Mutating a nanobody against a CYTH domain protein

The target was a CYTH domain-containing protein from the Microgenomates group, possibly a single domain of the full protein.

Target sequence: MDEVEIRGKVGRKEFNKLQEFFSKKTLFVDEYERLTIDISPGFDPKTRNWDQINKKDDNNQIDLRIKKSGKNEKISVKLGYYASKSRQEFEIELKEGELIDSLRLFEALGFKTGMIYFWKSSLYKYNDFEIKINEYPSGYRDWEIESQNPEYDPDELATELNLHPFTEEEFREYIDWKNNNLHEIYSIDKVKELLKNYV

Starting nanobody sequence: QVQLVESGGGLVQAGGSLRLSCAASGFTSNNYLTYWYRQAPGKEREWVAAISSNGDYIEYADSVKGRFTISRDNAKNTVYLQMNSLKPEDTAVYYCYVWSIGSYWGQGTQVTVSA

Backbone model:
């Protein structure tokens, strides 16, 4: 089944309206603050992105992330071309406290560079839609709508909600902006510093 | 260990002005939001204003827009709330709140606006 996912920015007032709408009309699934350590190979610290490796259309690309949401810590790996509709996926749940050891293991394997992301997500289900509403400590907010069922078109839902999906160019500009202004450069020491506040 | 210390509260007549300060220390993230909240007796805390650490994002609650101004001095790591044209309904304890990796509250400072 093909997954369709669209994304866009939203202001504070529209964000609050979306939260109210989804809280009343949908199945609330979860709300979490997420710390993501993205150590995918090919990060360029000068440009603060992966554009060089992504342009190569390489089916052997590795998307390697360590994700923390509360006490839930996991390794998430996707293999294949990053723009593919479907990538081979693996997830391993970590025991509490194993996050730093995992980073040391990956650095020994050569995964030494990347970025750290932090945001708050509210996750909802509505029919076969999965909806995320995201809030960042910078004050910016975005949304994601996806479905694997072709009878449920994310663009139709976005139109109903008066949401404006990114164009491809707008999405690339938004990611570049986040990497240069919001996301932090990965190091184990930086992760340790951030985790001190994640009691 | 993030620490937040509010100051600048007091008693003021309606129509007057006050400037609140929130001095912060102990942050490890480059990105965080600082909020002002207030709580009147017998009411829930309500959001008043927010500012990002680099100052690019500023937002106000509708009830204070045009009367209150949030600002920051990064050299002092301090956020200010300039409150003008104060009304008796602005009477509350004002709290500084920081959201980063974690969330942190100050102890609050009392603002009382007399008729």
């Amino acid at each position: 089944m093909d997954e369709v996912e669209i994304r866009g920015k939203v202001g504070r007032k529209e964000f609050n309206k979306l939260q109210e709408f989804f809280s009343k009309k949908t199945l609330f699934v979860d709300e979490y603050e997420r710390l993501t350590i993205d150590i995918s190979p090919g990060f360029d610290p000068k440009t603060r992105n992966w554009d060089q490796i992504n342009k190569k259309d390489d089916n052997n690309q590795i998307d390697l992330r360590i994700k923390k949401s509360g006490k839930n810590e996991k390794i998430s790996v996707k293999l294949g071309y990053y723009a593919s509709k479907s990538r081979q996926e693996f997830e391993i749940e970590l025991k509490e406290g194993e996050l730093i050891d995992s980073l040391r293991l990956f650095e020994a394997l050569g995964f030494k560079t990347g970025m750290i992301y932090f945001w708050k997500s509210s996750l909802y289900k509505y029919n076969d839609f999965e909806i995320k509403i995201n809030e960042y400590p910078s004050g910016y907010r975005d949304w994601e709508i996806e479905s694997q069922n072709p009878e449920y078109d994310p663009d139709e839902l976005a139109t109903e909600l008066n949401l404006h999906p990114f164009t491809e160019e707008e999405f690339r500009e938004y990611i570049d902006w986040k990497n240069n202004n919001l996301h932090e450069i990965y190091s184990i020491d930086k992760v340790k510093e951030l985790l001190k506040n994640y009691v | 260990q993030v620490q937040l210390v509010e100051s600048g509260g007091g008693l003021v007549q309606a129509g007057g002005s006050l400037r609140l300060s929130c001095a912060a220390s102990g942050f490890t993230s480059n990105n965080y939001l600082t909020y002002w909240y207030r709580q009147a007796p017998g009411k829930e805390r309500e959001w008043v204003a927010a500012i990002s650490s680099n100052g690019d994002y500023i937002e106000y609650a509708d009830s204070v827009k045009g009367r209150f101004t949030i600002s920051r001095d990064n050299a002092k790591n301090t956020v200010y709330l300039q409150m003008n044209s104060l009304k008796p309904e602005d009477t509350a304890v004002y709290y500084c709140y920081v959201w980063s990796i974690g969330s942190y509250w100050g102890q609050g400072t009392q603002v009382t606006v007399s008729a």

The site combined strand residues such as F118 and R141, a loop carrying P137 and S138, helical R12 and K13, and a stretch of helix and loop from W177 to Y198. Numbering runs sequentially along each chain, without an antibody scheme. All structures and outcomes here were predicted computationally and judged at the interface; none was measured. Each design was made from the best one so far, called the template.

1. D56G/Y57F changed the binder's CDR2, where D56 grazed target Y140, and Y57 lay against G139 and hydrogen-bonded to R141. With these mutations, the binder was predicted to grip about the same, and the template stayed. F57 kept the G139 contact but lost the hydrogen bond, suggesting that the hydroxyl was dispensable.

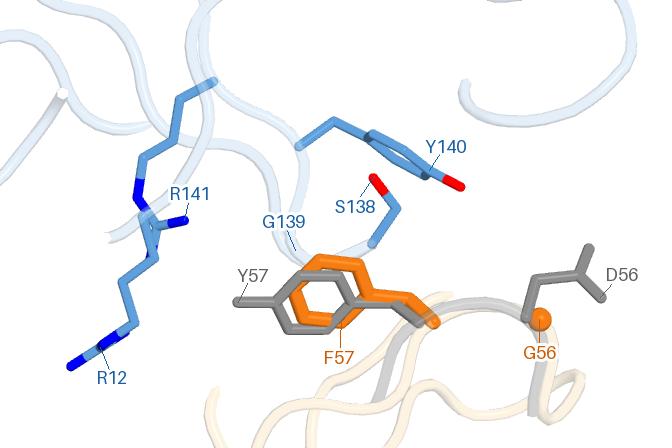
Y57F and D56G near target R12 and S138 to R141, with old side chains gray, new ones orange and target residues blue. Throughout, dashed lines are the polar contacts of just the one model drawn; a bond that most other predictions lack is treated as absent in the text.

2. Y57T/G102S removed that ring beside target G139 and altered a CDR3 glycine that skimmed target E33 and N197. According to the prediction, the pair made the binder far worse at holding the target, and it was dropped. No reliable pose emerged to show which mutation was responsible.

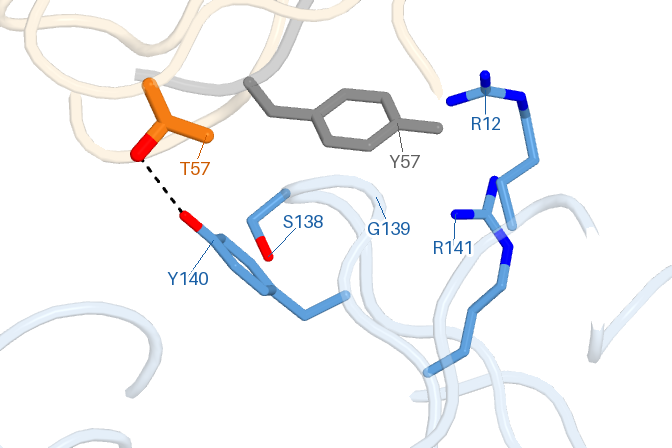
Y57T beside target G139, Y140 and R141.

3. T28W/L33Y changed CDR1. T28 touched target E193 and hydrogen-bonded to K190 and N197, while L33 lay along P137 to G139, with a main-chain hydrogen bond to P137. The variant was expected to bind about as well as the template, which was retained. W28 rested against target E184 and L194, and Y33 kept the main-chain bond, but binder residues 28 to 31 lost hydrogen bonds. New packing may have offset those losses.

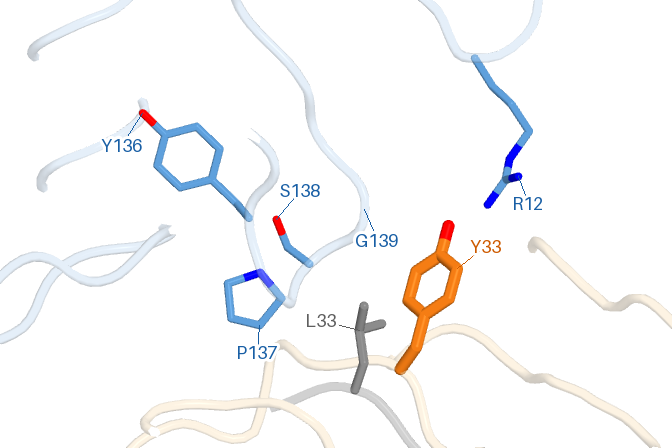
L33Y beside target P137, S138 and G139.

4. Y32F/Y57W replaced one tyrosine that brushed target P137 and another that met G139 and R141. With this pair, the modelled grip was far worse, and neither mutation was kept. The binder could not be placed with confidence. The larger indole may have fitted poorly, although its effect was not isolated.

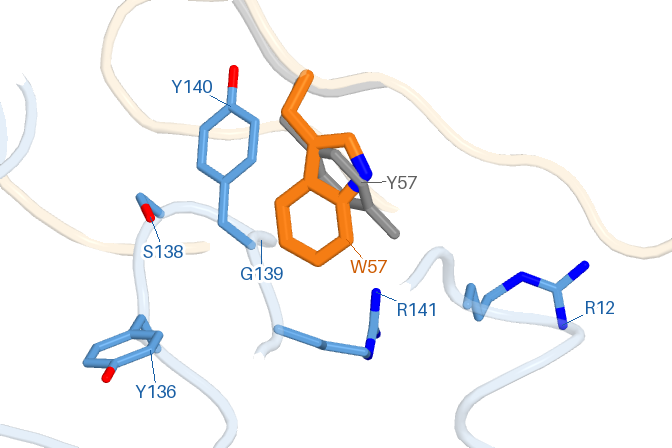
Y57W, laid onto the earlier design's pose, near target G139, Y140 and R141.

5. S52H replaced a small CDR2 residue resting against target S138. The prediction made this binder far worse at holding the target, so serine stayed. There was no dependable pose, but a rigid, polar ring was plausibly awkward so close to the target loop.

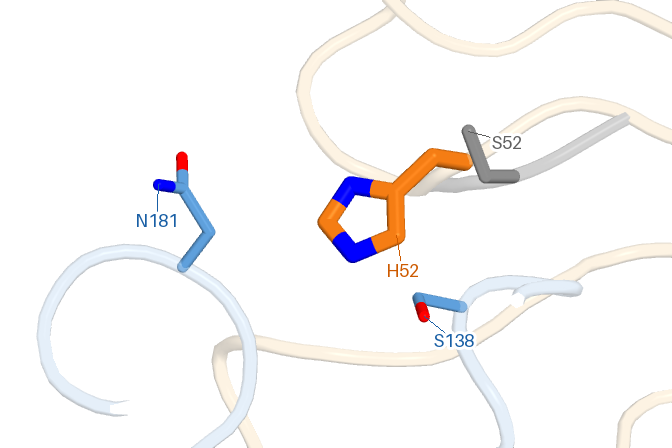
S52H beside target S138 and N181.

6. Y104W replaced a CDR3 tyrosine that hydrogen-bonded to both the side chain and backbone of target N197. The variant was predicted to bind far more avidly and became the template. W104 lay against N197, and binder G102 gained a main-chain hydrogen bond with that residue, while N31 lost its bond to target L182. The broader ring and the backbone pairing probably outweighed the lost polar contacts.

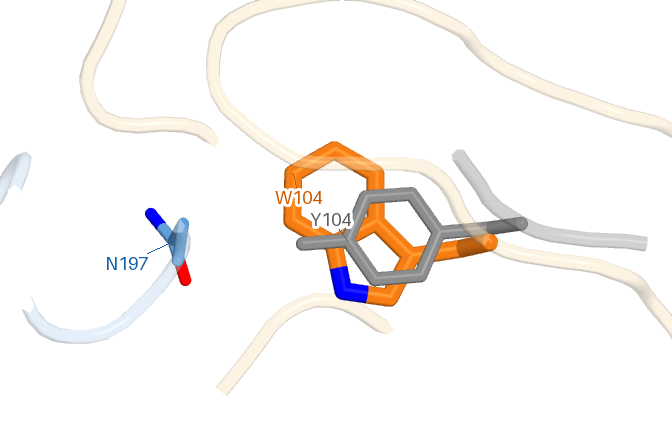
Y104W beside target N197.

7. G102N gave a side chain to the glycine now paired with the backbone of target N197. With it, the computed grip was far worse, and glycine stayed. N102 still bonded to that backbone and touched N197 and V199, but binder N31 and L33 lost their bonds to the backbones of target N181 and P137. Accommodating the asparagine may have shifted the binder at CDR1's expense.

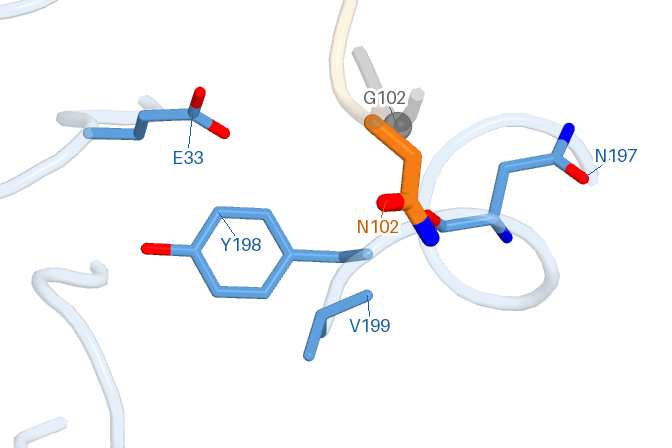
G102N near target E33, N197, Y198 and V199.

8. G102F put an aromatic ring at the same position beside target N197. According to the prediction, it left the binder far worse at holding on, and it was discarded. No trustworthy pose was found. Since both polar and nonpolar replacements had fared badly, this position seemed to need glycine's small size or backbone freedom.

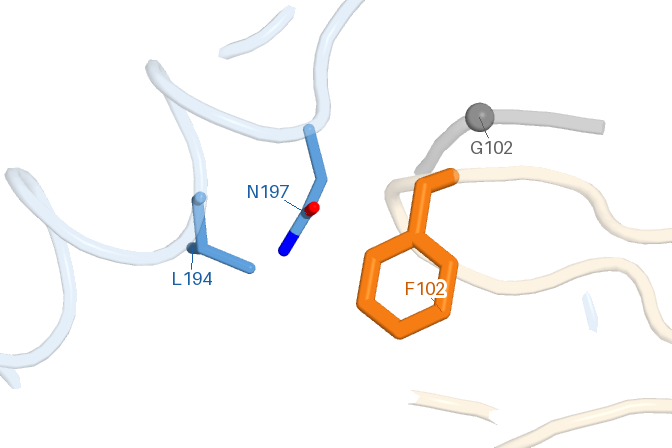
G102F near target L194 and N197.

9. N31L/E59M replaced two polar residues: N31 hydrogen-bonded to the backbone of target N181, and E59 formed salt bridges with R12 and R141. The variant was expected to bind far less avidly than the template and was set aside. Its placement was uncertain. Removing a negative charge between two arginines was a plausible cost, though the leucine could also have contributed.

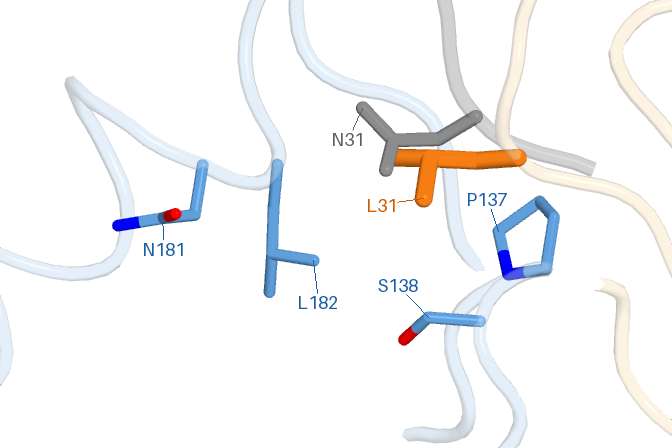
N31L near target P137, S138, N181 and L182.

10. I101V trimmed a CDR3 side chain nestled against target F118, L194 and Y198. With I101V, the binder was predicted to grip better, and the mutation joined the template. Valine kept the same hydrophobic partners. Binder N30 and S52 gained packing with target E184 and S138, and N31 regained its bond to L182, while G102 lost its bond to N197. The smaller residue perhaps let the other loops settle closer.

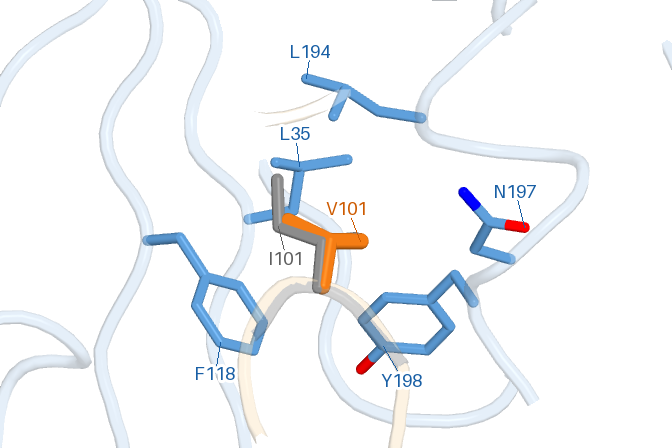
I101V among target L35, F118, L194 and Y198.

11. N30S/W104Y shortened N30, which touched target E184 and bonded to it through the binder's backbone, and reverted the tryptophan lying against N197. The prediction had this binder holding the target less well, so the template stood. S30 scarcely reached E184, while Y104 contacted and hydrogen-bonded to N197. This fitted the preference for tryptophan in design 6, although the weakened E184 contact may also have mattered.

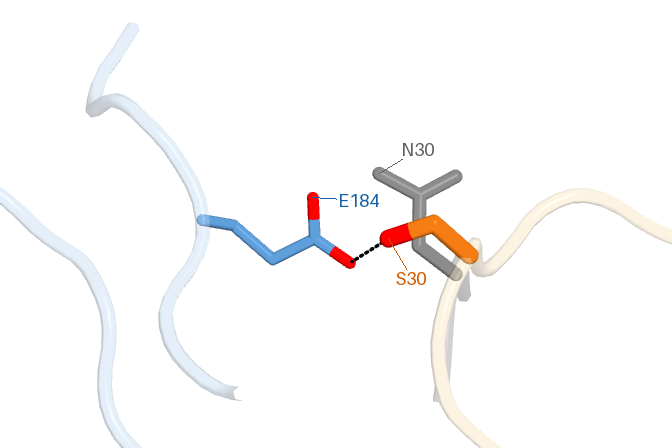
N30S beside target E184.

12. L33F/G102S enlarged the leucine along target P137 to G139 and the glycine that now only grazed N197. The variant was computed to bind far less avidly and was not kept. No clear pose was available to explain this, though the earlier replacements of G102 cast suspicion on the serine.

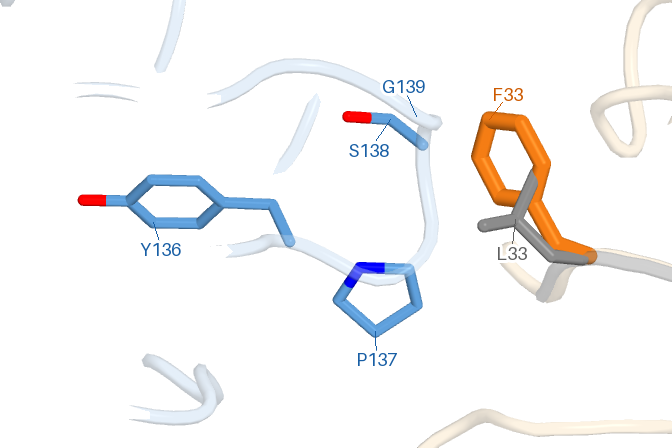
L33F, laid onto the earlier design's pose, beside target Y136 to G139.

13. T28S/L33F combined the same change beside target P137 with trimming of T28, which contacted K190, E193 and N197. With these mutations, the predicted grip was worse, and the template was unchanged. F33 preserved leucine's contacts, but S28 lost the N197 hydrogen bond and binder N30 lost its packing against E184, which may explain the decline. That F33 could be accommodated here pointed further toward G102S in design 12.

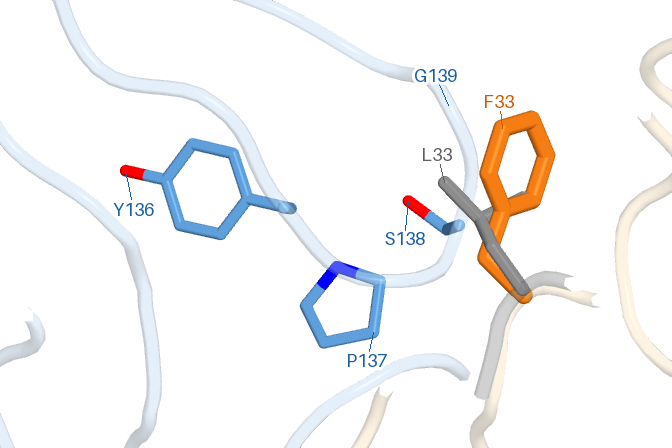
L33F beside target Y136, P137, S138 and G139.

14. Y32R/G102N altered two residues in only marginal contact with target P137 and N197, respectively. According to the prediction, the pair made the binder far worse at holding the target, and it was dropped. The pose was unresolved. G102N had been damaging alone, so little could be inferred about the arginine.

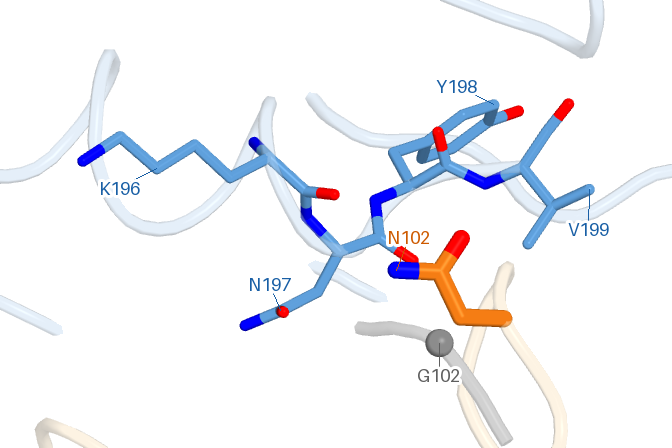
G102N, laid onto the earlier design's pose, near target K196 to V199.

15. S29M/L33D replaced a serine hydrogen-bonded to target E184 and the leucine covering P137 to G139. The variant was expected to bind far less avidly than the template and went no further. No convincing complex emerged. Burying a carboxylate against that uncharged loop would probably be costly, but the methionine's share was unknown.

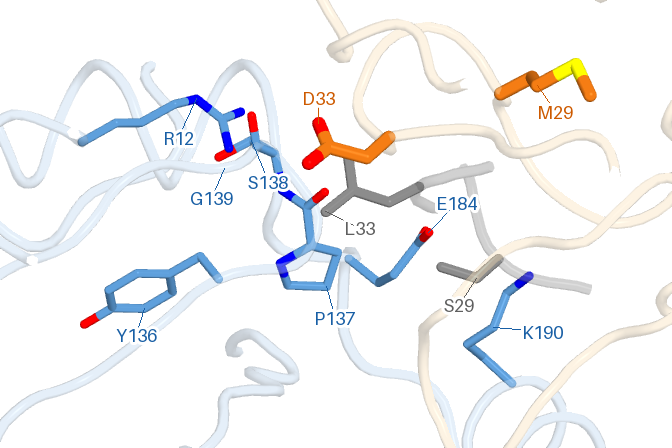
L33D and S29M with target P137, S138, G139, E184 and K190.

16. L33I/S52M changed two residues facing the same target loop, L33 along P137 to G139 and S52 against S138. With both, the modelled grip was better, and this became the template. I33 kept its packing and main-chain bond with P137, while M52 touched S138 and reached W177. Binder N54, D56 and Y57 gained hydrogen bonds to target N181, W177 and the G139 backbone, respectively. Flexible methionine may have fitted where histidine had not, drawing CDR2 in, but neither mutation was tested alone.

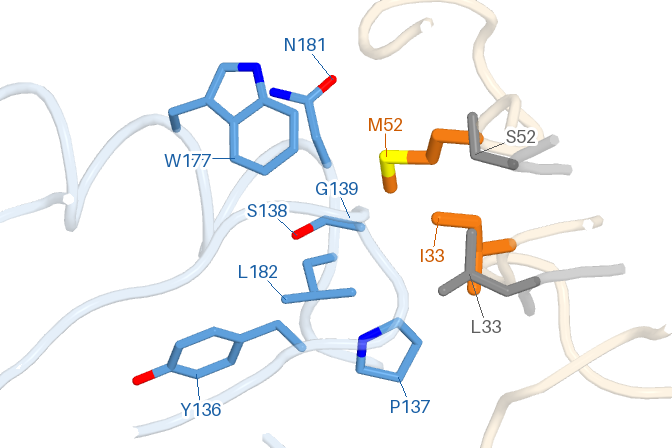
L33I and S52M with target P137, S138, W177 and N181.

17. N31A/Y32H changed N31, which touched target L182 and bonded to its backbone, and Y32, which brushed P137. The prediction made this binder better at holding the target, and both mutations were kept. A31 lay against L182 and used its backbone to bond to E184, while H32 remained peripheral. Binder T28 and N30 gained hydrogen bonds to target E193 and K190, as T28 lost its bond to K190 and S29 and N30 lost theirs to E184. The benefit probably reflected this rearrangement of CDR1 and could not be assigned to either mutation.

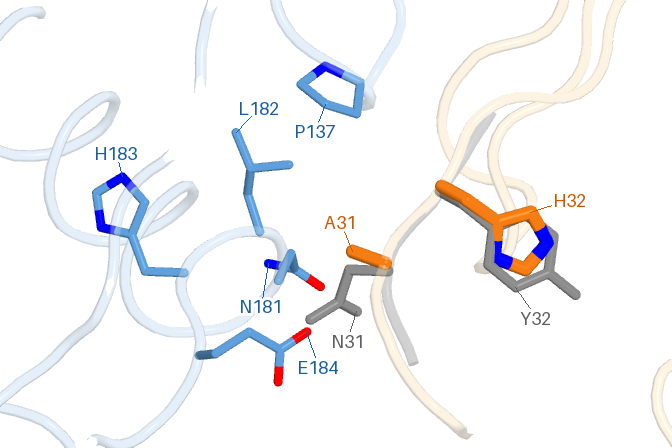
N31A and Y32H with target P137, N181, L182 and E184.

Design 17 was the best overall, carrying N31A/Y32H/L33I/S52M/I101V/W104 in place of the starting residues, the last of these from Y104W. Its interface was confidently modelled, and it was predicted to bind far better than the starting nanobody.

Final sequence: QVQLVESGGGLVQAGGSLRLSCAASGFTSNAHITYWYRQAPGKEREWVAAIMSNGDYIEYADSVKGRFTISRDNAKNTVYLQMNSLKPEDTAVYYCYVWSVGSWWGQGTQVTVSA

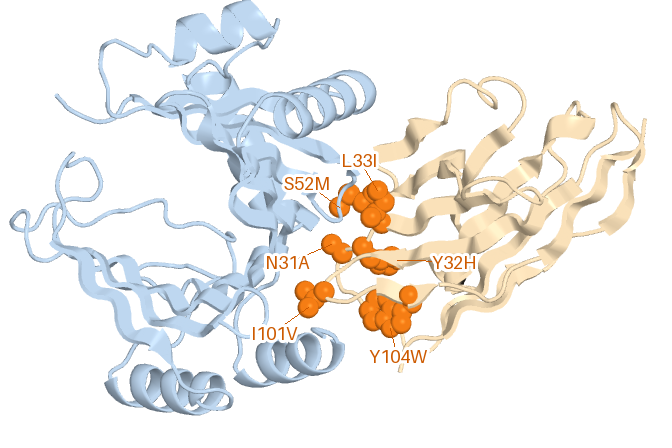
The whole final complex, with the target pale blue, the binder pale orange and side chains that differ from the start as orange spheres.

Against this target, the predictions favored a hydrophobic CDR3, with a compact valine at 101 against target F118, L194 and Y198, and tryptophan at 104 against N197. Binder W99 contacted target F118, K120 and E135 to P137 and hydrogen-bonded to E33, although it was never varied.

Around the target's P137 loop, they favored an aliphatic residue at binder position 33 with its main-chain bond intact, together with a flexible, nonpolar residue at 52 reaching W177. Tyrosine, or apparently phenylalanine, suited position 57, and the best designs kept glutamate at 59 between target R12 and R141. In CDR1, the preferred arrangement had polar residues at 28 and 30 facing target E193 and K190, and alanine at 31 against L182.

The clearest things to avoid were a side chain at binder position 102 and histidine at 52. Aspartate at 33, threonine or tryptophan at 57, and loss of the charge at 59 also accompanied large predicted losses, though each was seen only alongside another mutation.